The target is the bacterial ribonuclease P protein component.

Target sequence: MSGFTFTKEERLCHRKDISTLFREGKSVFTPGYSAKFLISSKPQTYPARVLFSVPKRNFKRAVDRNRIKRLLREAYRCNKTEIYEFLNQKGITLHIGIVYSGRSIPSYGLADEKISLILHQIKKEIKKQNISGSEHFGSNGE

Starting minibinder: QSEYEILMDIIFKAFGEALDEEDRLSSSSSSSSSSSESEGYISDDELDDLFDVFMRALERLMQ

Structure prediction before any mutation:
Amino acid sequence: MSGFTFTKEERLCHRKDISTLFREGKSVFTPGYSAKFLISSKPQTYPARVLFSVPKRNFKRAVDRNRIKRLLREAYRCNKTEIYEFLNQKGITLHIGIVYSGRSIPSYGLADEKISLILHQIKKEIKKQNISGSEHFGSNGE
Amino acid sequence: QSEYEILMDIIFKAFGEALDEEDRLSSSSSSSSSSSESEGYISDDELDDLFDVFMRALERLMQ
């Protein structure tokens, strides 16, 4: 139960932070999902804050949009541990925005797969940036 | 990168800039109070509405 919690401190909901994320963040795309991420310098209780949005054009009823957001949050809760450990090890914090543009309500299995893919792509992109930063010695035992 | 992804990047940056412009104007007009950070809060439903405006603009551009 506790491993599936998604708390208010994990939500990205402040206008200034959202503006900065979308102006300056890097994009990750996969069919049905458009994501932005940005490394933040702000101290946070958790290593990441995330928002989920489902624009009205494909889902006019709020109940359907809220159901999709619940599925995505649930997928995030089940997949966040690996990237949280990575972020903690690096001493960095992250802001993430995920906009669902699919035309149907996804199954949980599909949502789980796509959220996992997005988080892994973000992790890979951050690793690529640190590798080009170069002067990082003694970080790992290999 | 697909034409959709290129346009989506443009739309997302415009969305962020619109929020930044509104934040600067709001900060300028009420800076003396500095009452709380929660004044800058956006709800999930407000985000859906805002992204819908930008997604409709994207749709018109792709026509």
């Amino acid at each position: 139960m506790s491993g599936f919690t998604f708390t208010k401190e994990e939500r990205l909901c402040h206008r200034k932070d959202i503006s900065t994320l979308f102006r300056e963040g890097k994009s990750v795309f996969t069919p049905g999902y458009s994501a932005k991420f940005l490394i933040s310098s702000k101290p946070q209780t958790y290593p990441a804050r995330v928002l989920f949005s489902v624009p009205k054009r494909n889902f006019k009823r709020a109940v359907d949009r809220n159901r999709i957001k619940r599925l995505l949050r649930e997928a995030y809760r089940c997949n966040k541990t690996e990237i949280y450990e990575f972020l903690n090890q690096k001493g960095i914090t992250l802001h993430i925005g995920i906009v669902y543009s699919g035309r149907s309500i996804p199954s949980y299995g599909l949502a789980d797969e796509k959220i996992s893919l997005i988080l892994h792509q973000i992790k890979k992109e951050i690793k690529k940036q640190n590798i080009s930063g170069s002067e990082h010695f003694g970080s790992n035992g290999e | 990168q697909s034409e959709y992804e290129i346009l989506m990047d443009i739309i997302f940056k415009a969305f962020g800039e619109a929020l930044d412009e509104e934040d600067r104007l709001s900060s300028s007009s009420s800076s003396s109070s500095s009452s709380s950070e929660s004044e800058g809060y956006i709800s999930d439903d407000e985000l859906d509405d805002l992204f819908d405006v930008f997604m409709r603009a994207l749709e018109r551009l792709m026509q």

All structures here are predicted, and the binding outcomes are computed from them rather than measured.

Let's talk about E17D with L47R. The binder's E17 rests against target R23, and its L47 against target L51. The pair leaves predicted binding about the same, so the starting design stays the parent. Both contacts survive, and R47 adds a hydrogen bond to the backbone of target F52. That gain may be offset because R47 sits near the positive target K69, while binder D48 loses its hold on target V54 and R65.

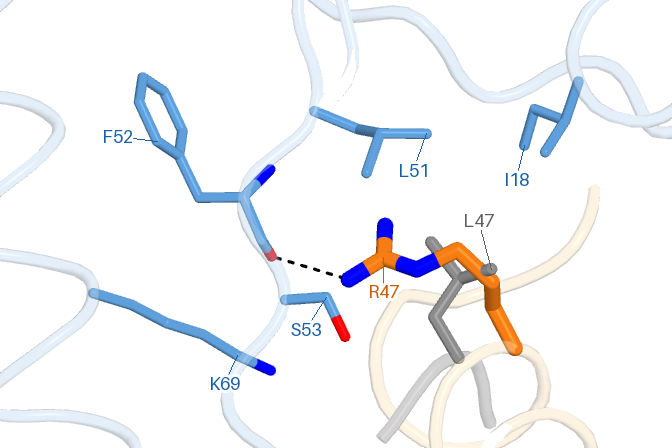
L47R near target L51, F52 and K69, with the old side chain gray, the new one orange and the target's residues blue. Only one of the repeated predictions is pictured each time, with dashes for its possible hydrogen bonds; only those that persist from model to model count as bonds in the text.

The next variant combines L19F and D52L. Binder L19 nestles among target R15, I18 and S19, while D52 touches target K56 and hydrogen bonds to the R57 backbone. Predicted affinity drops sharply. No reliable pose emerges, so crowding by phenylalanine and the loss of aspartate's hydrogen bond are only possible causes.

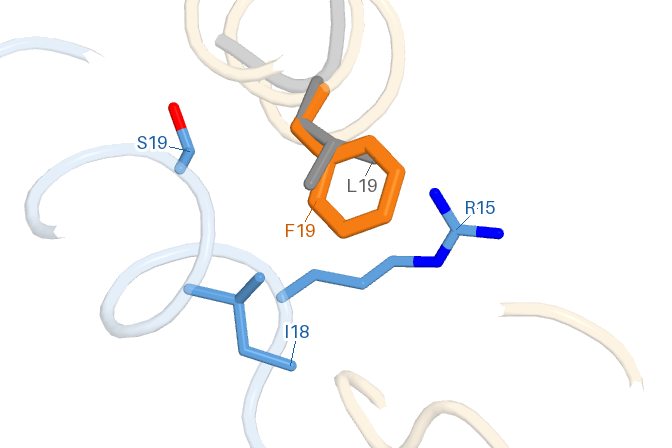
L19F beside target R15, I18 and S19.

I42Q, D44W and L47W change a loop residue whose backbone pairs with target C13, an aspartate bridging to target R11 and R73, and the leucine on target L51. Together they severely impair modelled binding. The binder cannot be placed with confidence, plausibly because a charge match is gone and two bulky rings need room.

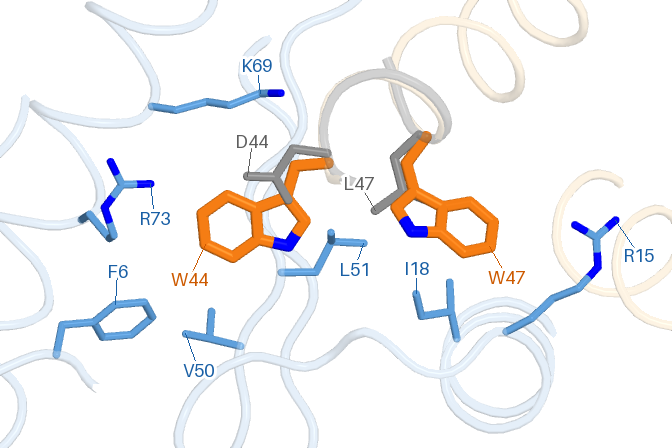
D44W and L47W near target L51, K69 and R73.

Consider G16E with D20S, in the binder's first helix. Both old residues hydrogen bond through their backbones to target S19, and D20 also touches target R23. The edits hurt predicted binding badly. E16 gains a salt bridge to target R23, but binder F12 loses target V99. A long side chain replacing glycine may nudge the helix out of place.

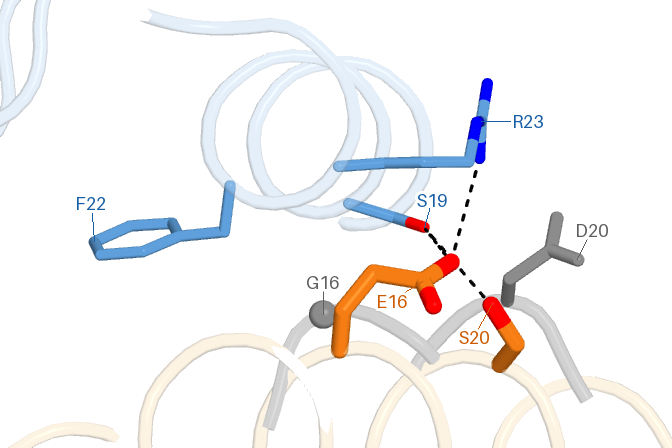
G16E and D20S with target S19, F22 and R23.

D20V and Y41V replace that same aspartate and a loop tyrosine lying on target C13. This variant roughly keeps its predicted affinity and is not carried forward. The valines still touch target R23 and C13, suggesting that neither the acid nor the ring is essential.

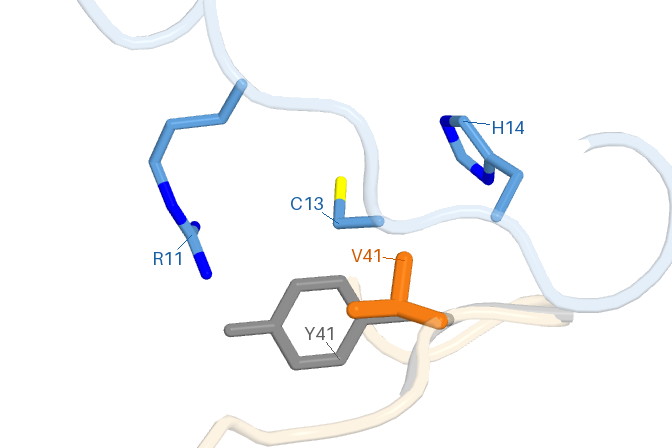
Y41V near target R11, C13 and H14.

K13Q alters a lysine that only grazes target F22 and R23, while Y41E revisits the tyrosine on target C13. Introduced together, they have little effect on computed binding, and the parent stands. Q13 settles against target R23 and E41 touches target C13 and H14, but extra contacts need not mean a better design.

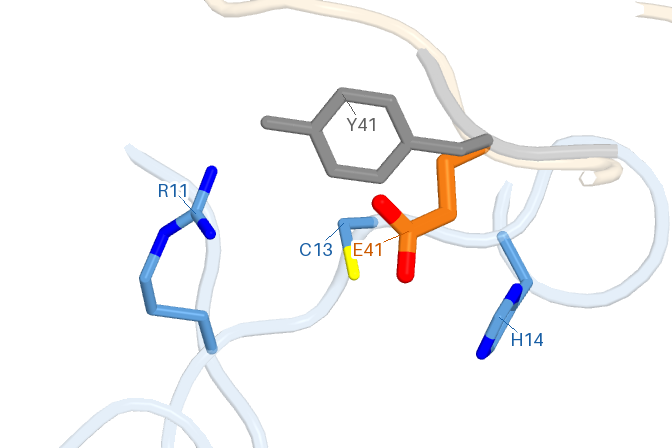
Y41E near target R11, C13 and H14.

Now take Y4R with M55P. Binder Y4 brushes target S34 and S101, and M55 lies against target P55 and R57. Predicted binding suffers greatly. Neither new residue holds a steady contact, and binder E59 stops packing against target R57. Proline lacks the backbone NH that a helix relies on, so it may distort the second helix.

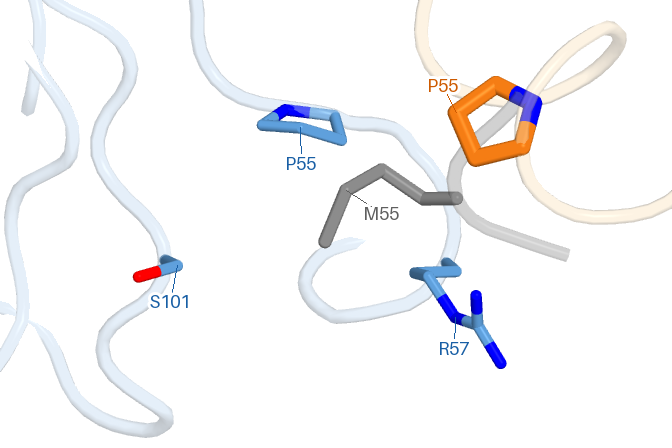
The binder's M55P beside target P55, R57 and S101.

D9I and F12K affect the first helix, where D9 hydrogen bonds to target S27 and touches F29, and F12 sits among target F22, S34, K36 and V99. The variant loses much of its expected affinity and has no dependable pose. Putting a positive charge on a largely greasy patch, next to target K36, is a likely cost.

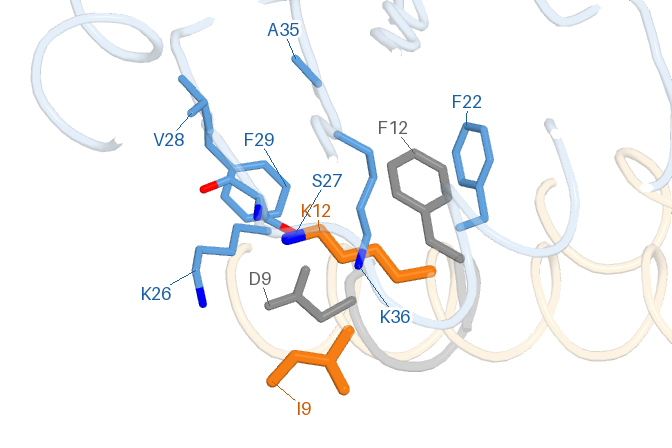
F12K and D9I laid onto the parent's pose, near target F22, S27, F29 and K36.

K13E, G40W and F51Y come together. Binder K13 skims target F22 and R23, G40 pairs backbones with target R15, and F51 contacts target F22, S53, P55 and V99. The edits strongly impair predicted binding. With no trustworthy pose the cause is unclear, though tyrosine's hydroxyl may fit poorly in that mostly nonpolar site.

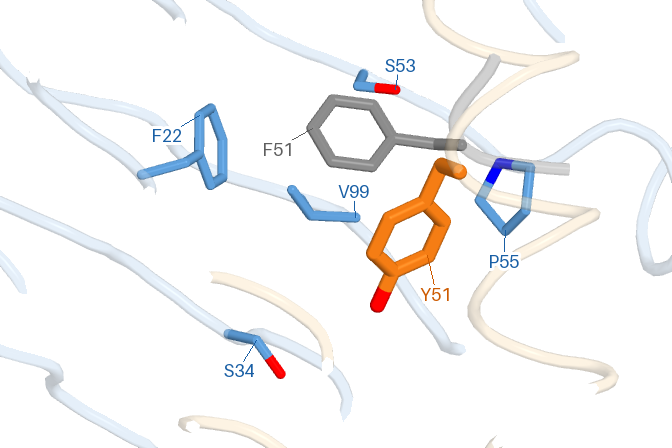
F51Y among target F22, S53, P55 and V99.

Let's look at E5A, D23H and I42V. Binder E5 leans on target F29, D23 hardly reaches target R15 and K16, and I42 contacts target C13 and R15. The combination hurts modelled binding. A5 and V42 keep the old contacts, V42 adds target I18, and H23 packs against target R15, so the contacts do not explain the loss.

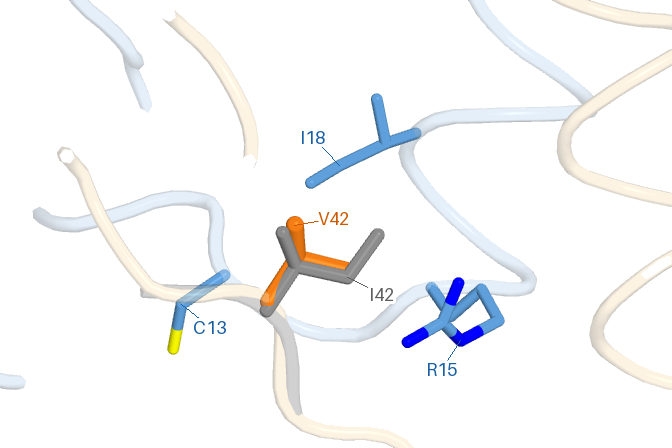
I42V with target C13, R15 and I18.

E5D, D9Q and F15Y change both acids lying on target F29, including the partner of target S27, and a phenylalanine touching target F22. Predicted affinity falls steeply, and no convincing pose is found. Even conservative edits can add up, perhaps here by removing a useful charge and bringing a hydroxyl to a nonpolar contact.

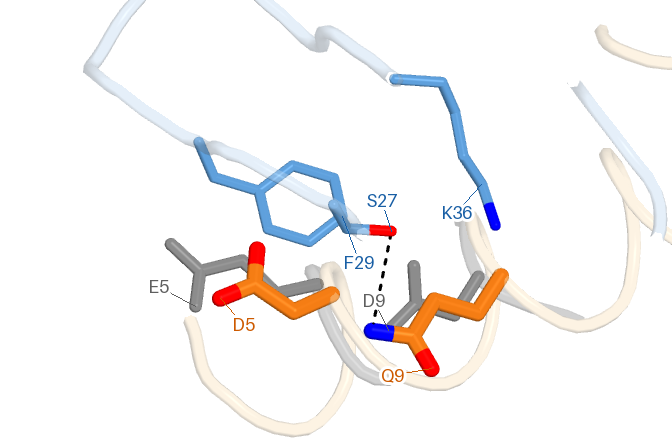
D9Q and E5D near target S27, F29 and K36.

D9E lengthens the acid beside target S27 and F29, and M55W enlarges the residue on target P55 and R57. Together they greatly weaken computed binding. Those contacts persist and E9 gains a salt bridge to target K36, but binder D48 and E59 lose packing against target V54 and R57. Tryptophan's bulk may be shifting the second helix.

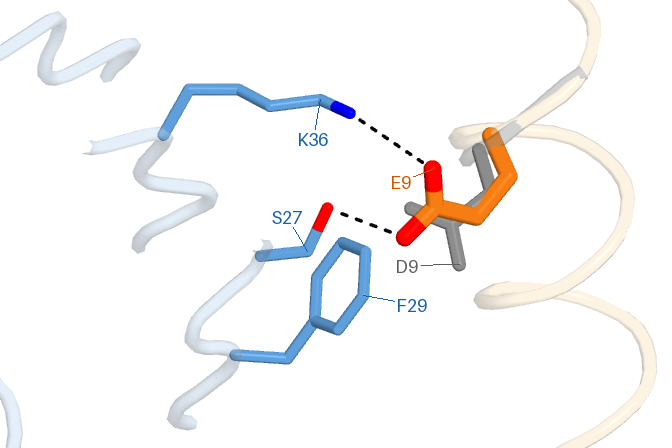
D9E near target S27, F29 and K36.

Let's turn to K13E with D52Q. Binder K13 is at the fringe of target F22 and R23, while D52 engages target K56 and the R57 backbone. The pair hurts predicted binding. E13 stays peripheral, and Q52 still touches target K56 but loses the hydrogen bond. Along with the D52L variant, this suggests that a short acid suits position 52.

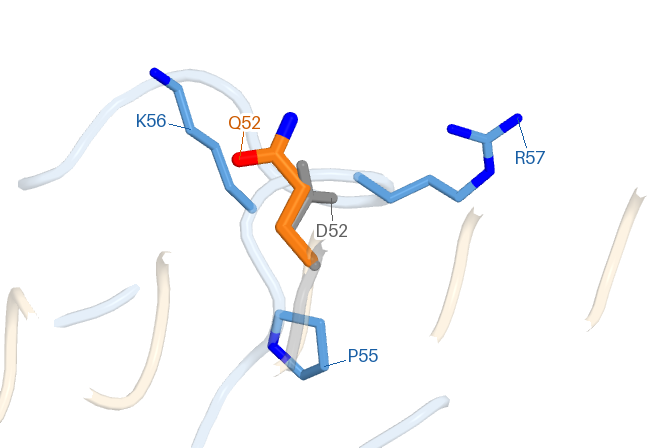
D52Q beside target P55, K56 and R57.

K13Q and Y41E return, joined by F51M. The old lysine and tyrosine lie by target R23 and C13, and the phenylalanine covers target F22, S53, P55 and V99. This variant gains predicted affinity and becomes the parent. M51 packs against target F22 and V99, Q13 meets target R23, and E41 forms a salt bridge with target K8. Since the other two edits were neutral as a pair, F51M appears to make the difference, perhaps because flexible methionine fits better than a rigid ring.

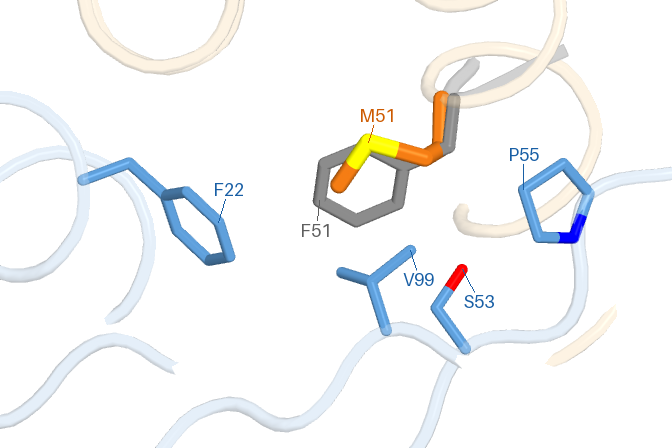
F51M among target F22, S53, P55 and V99.

D23F and G40F both sit by target R15, which D23 grazes and G40 holds backbone to backbone. In the new parent they have little effect on expected binding and are not kept. F23 remains marginal and F40 preserves the hydrogen bond, which presumably needs no particular side chain.

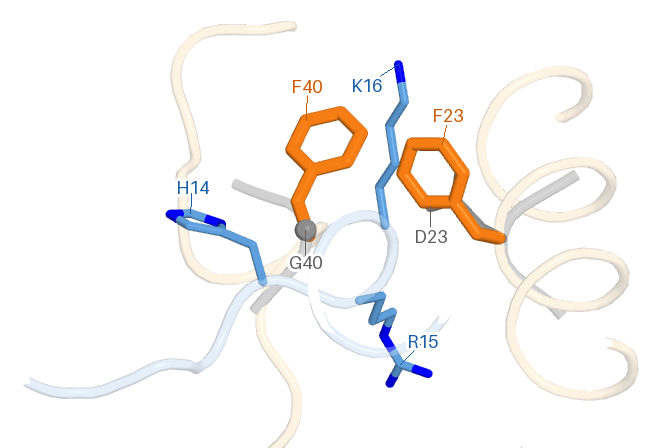
G40F and D23F near target H14, R15 and K16.

Let's talk about F15V with E22M. Binder F15 touches target F22, while binder E22 has no steady contact in this parent. The pair helps predicted binding, and this variant becomes the parent. V15 still reaches target F22, M22 packs against target R15, and binder Y4 gains hydrogen bonds to target S34 and S101. The first helix may be seated better, though neither edit can be credited alone.

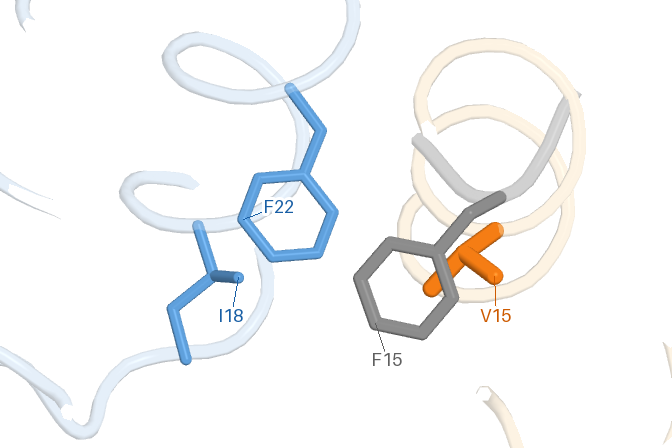
F15V beside target I18 and F22.

D23F now comes with L25A. In this parent, D23 forms a salt bridge with target R15, and L25 has no lasting target contact. The variant loses modelled affinity. F23 only brushes target R15, binder M22 loses that arginine, and A25 stays off the target. The lost salt bridge could explain why D23F was tolerated earlier, but L25A may also matter.

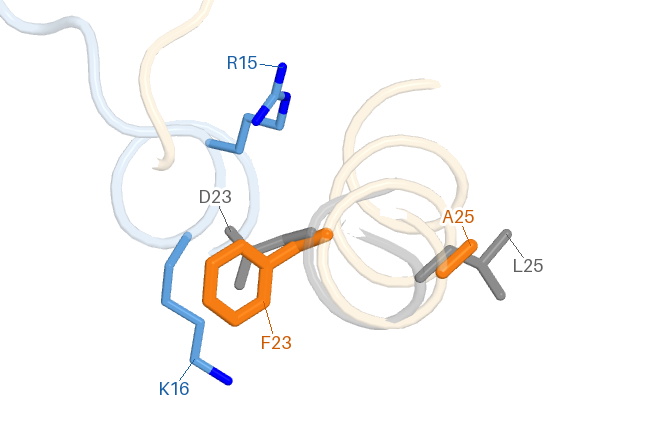
D23F and L25A with target R15 and K16.

L47M, D48L and E59I all lie in the second helix. Binder L47 touches target L51, and E59 pairs with target R57. Binder D48 hydrogen bonds to target S53 and the V54 backbone and bridges to target R65 and K69. The edits drastically impair predicted binding, leaving the pose uncertain. Stripping two acids from such a positive surface is the likely reason.

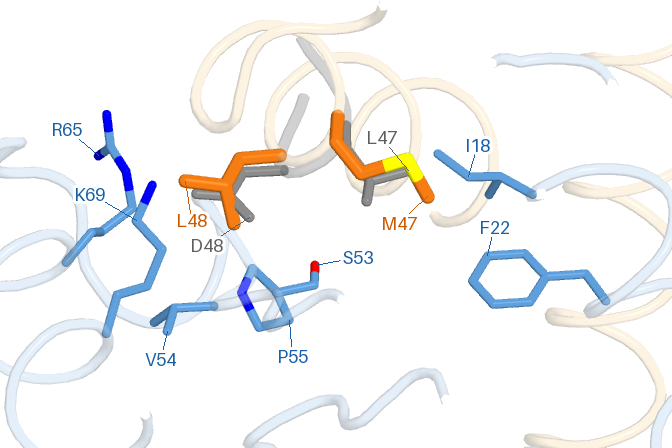
D48L and L47M near target S53, V54, R65 and K69.

Consider G16A, S36E and G40F. The two glycines make backbone hydrogen bonds to target S19 and R15, while binder S36 has no stable contact. Predicted binding hardly changes, and the parent stays. Both bonds survive, E36 remains unengaged, and A16 packs against target S19 and R23. Position 16 seems to have room for a methyl group, though perhaps not for glutamate.

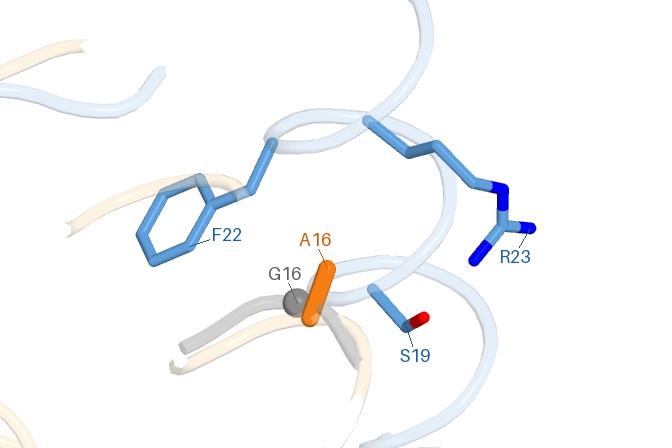
G16A beside target S19, F22 and R23.

The best design overall carries K13Q, F15V, E22M, Y41E and F51M. It has a confidently modelled interface and is predicted to bind better than the start.

Final sequence: QSEYEILMDIIFQAVGEALDEMDRLSSSSSSSSSSSESEGEISDDELDDLMDVFMRALERLMQ

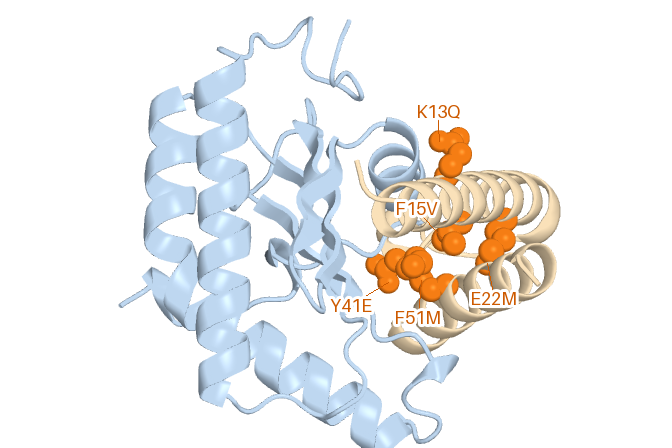
The final complex, with the target pale blue, the binder pale orange and the side chains that differ from the start as orange spheres.

The predictions favor a binder that meets this target's positive charges with acids: D44 for target R11 and R73, D48 for target R65 and K69, and D49, D52 and E59 around target K56 and R57. They also favor nonpolar side chains of the right size, with binder F12, V15 and M51 over target F22, P55 and V99, binder L19 and M22 at target R15, and binder M55 on target P55. Binder D9 and D23 add salt bridges to target K36 and R15, while loop positions 40 to 42 hold on largely through their backbone, leaving some freedom at 40 and 41.

Because the edits came in groups, lessons about single positions are inferences. Still, the predictions favor keeping position 16 small, and they argue against removing the second helix's acids, putting proline or tryptophan into its contact face, or adding charges or hydroxyls at positions 12, 15 and 51.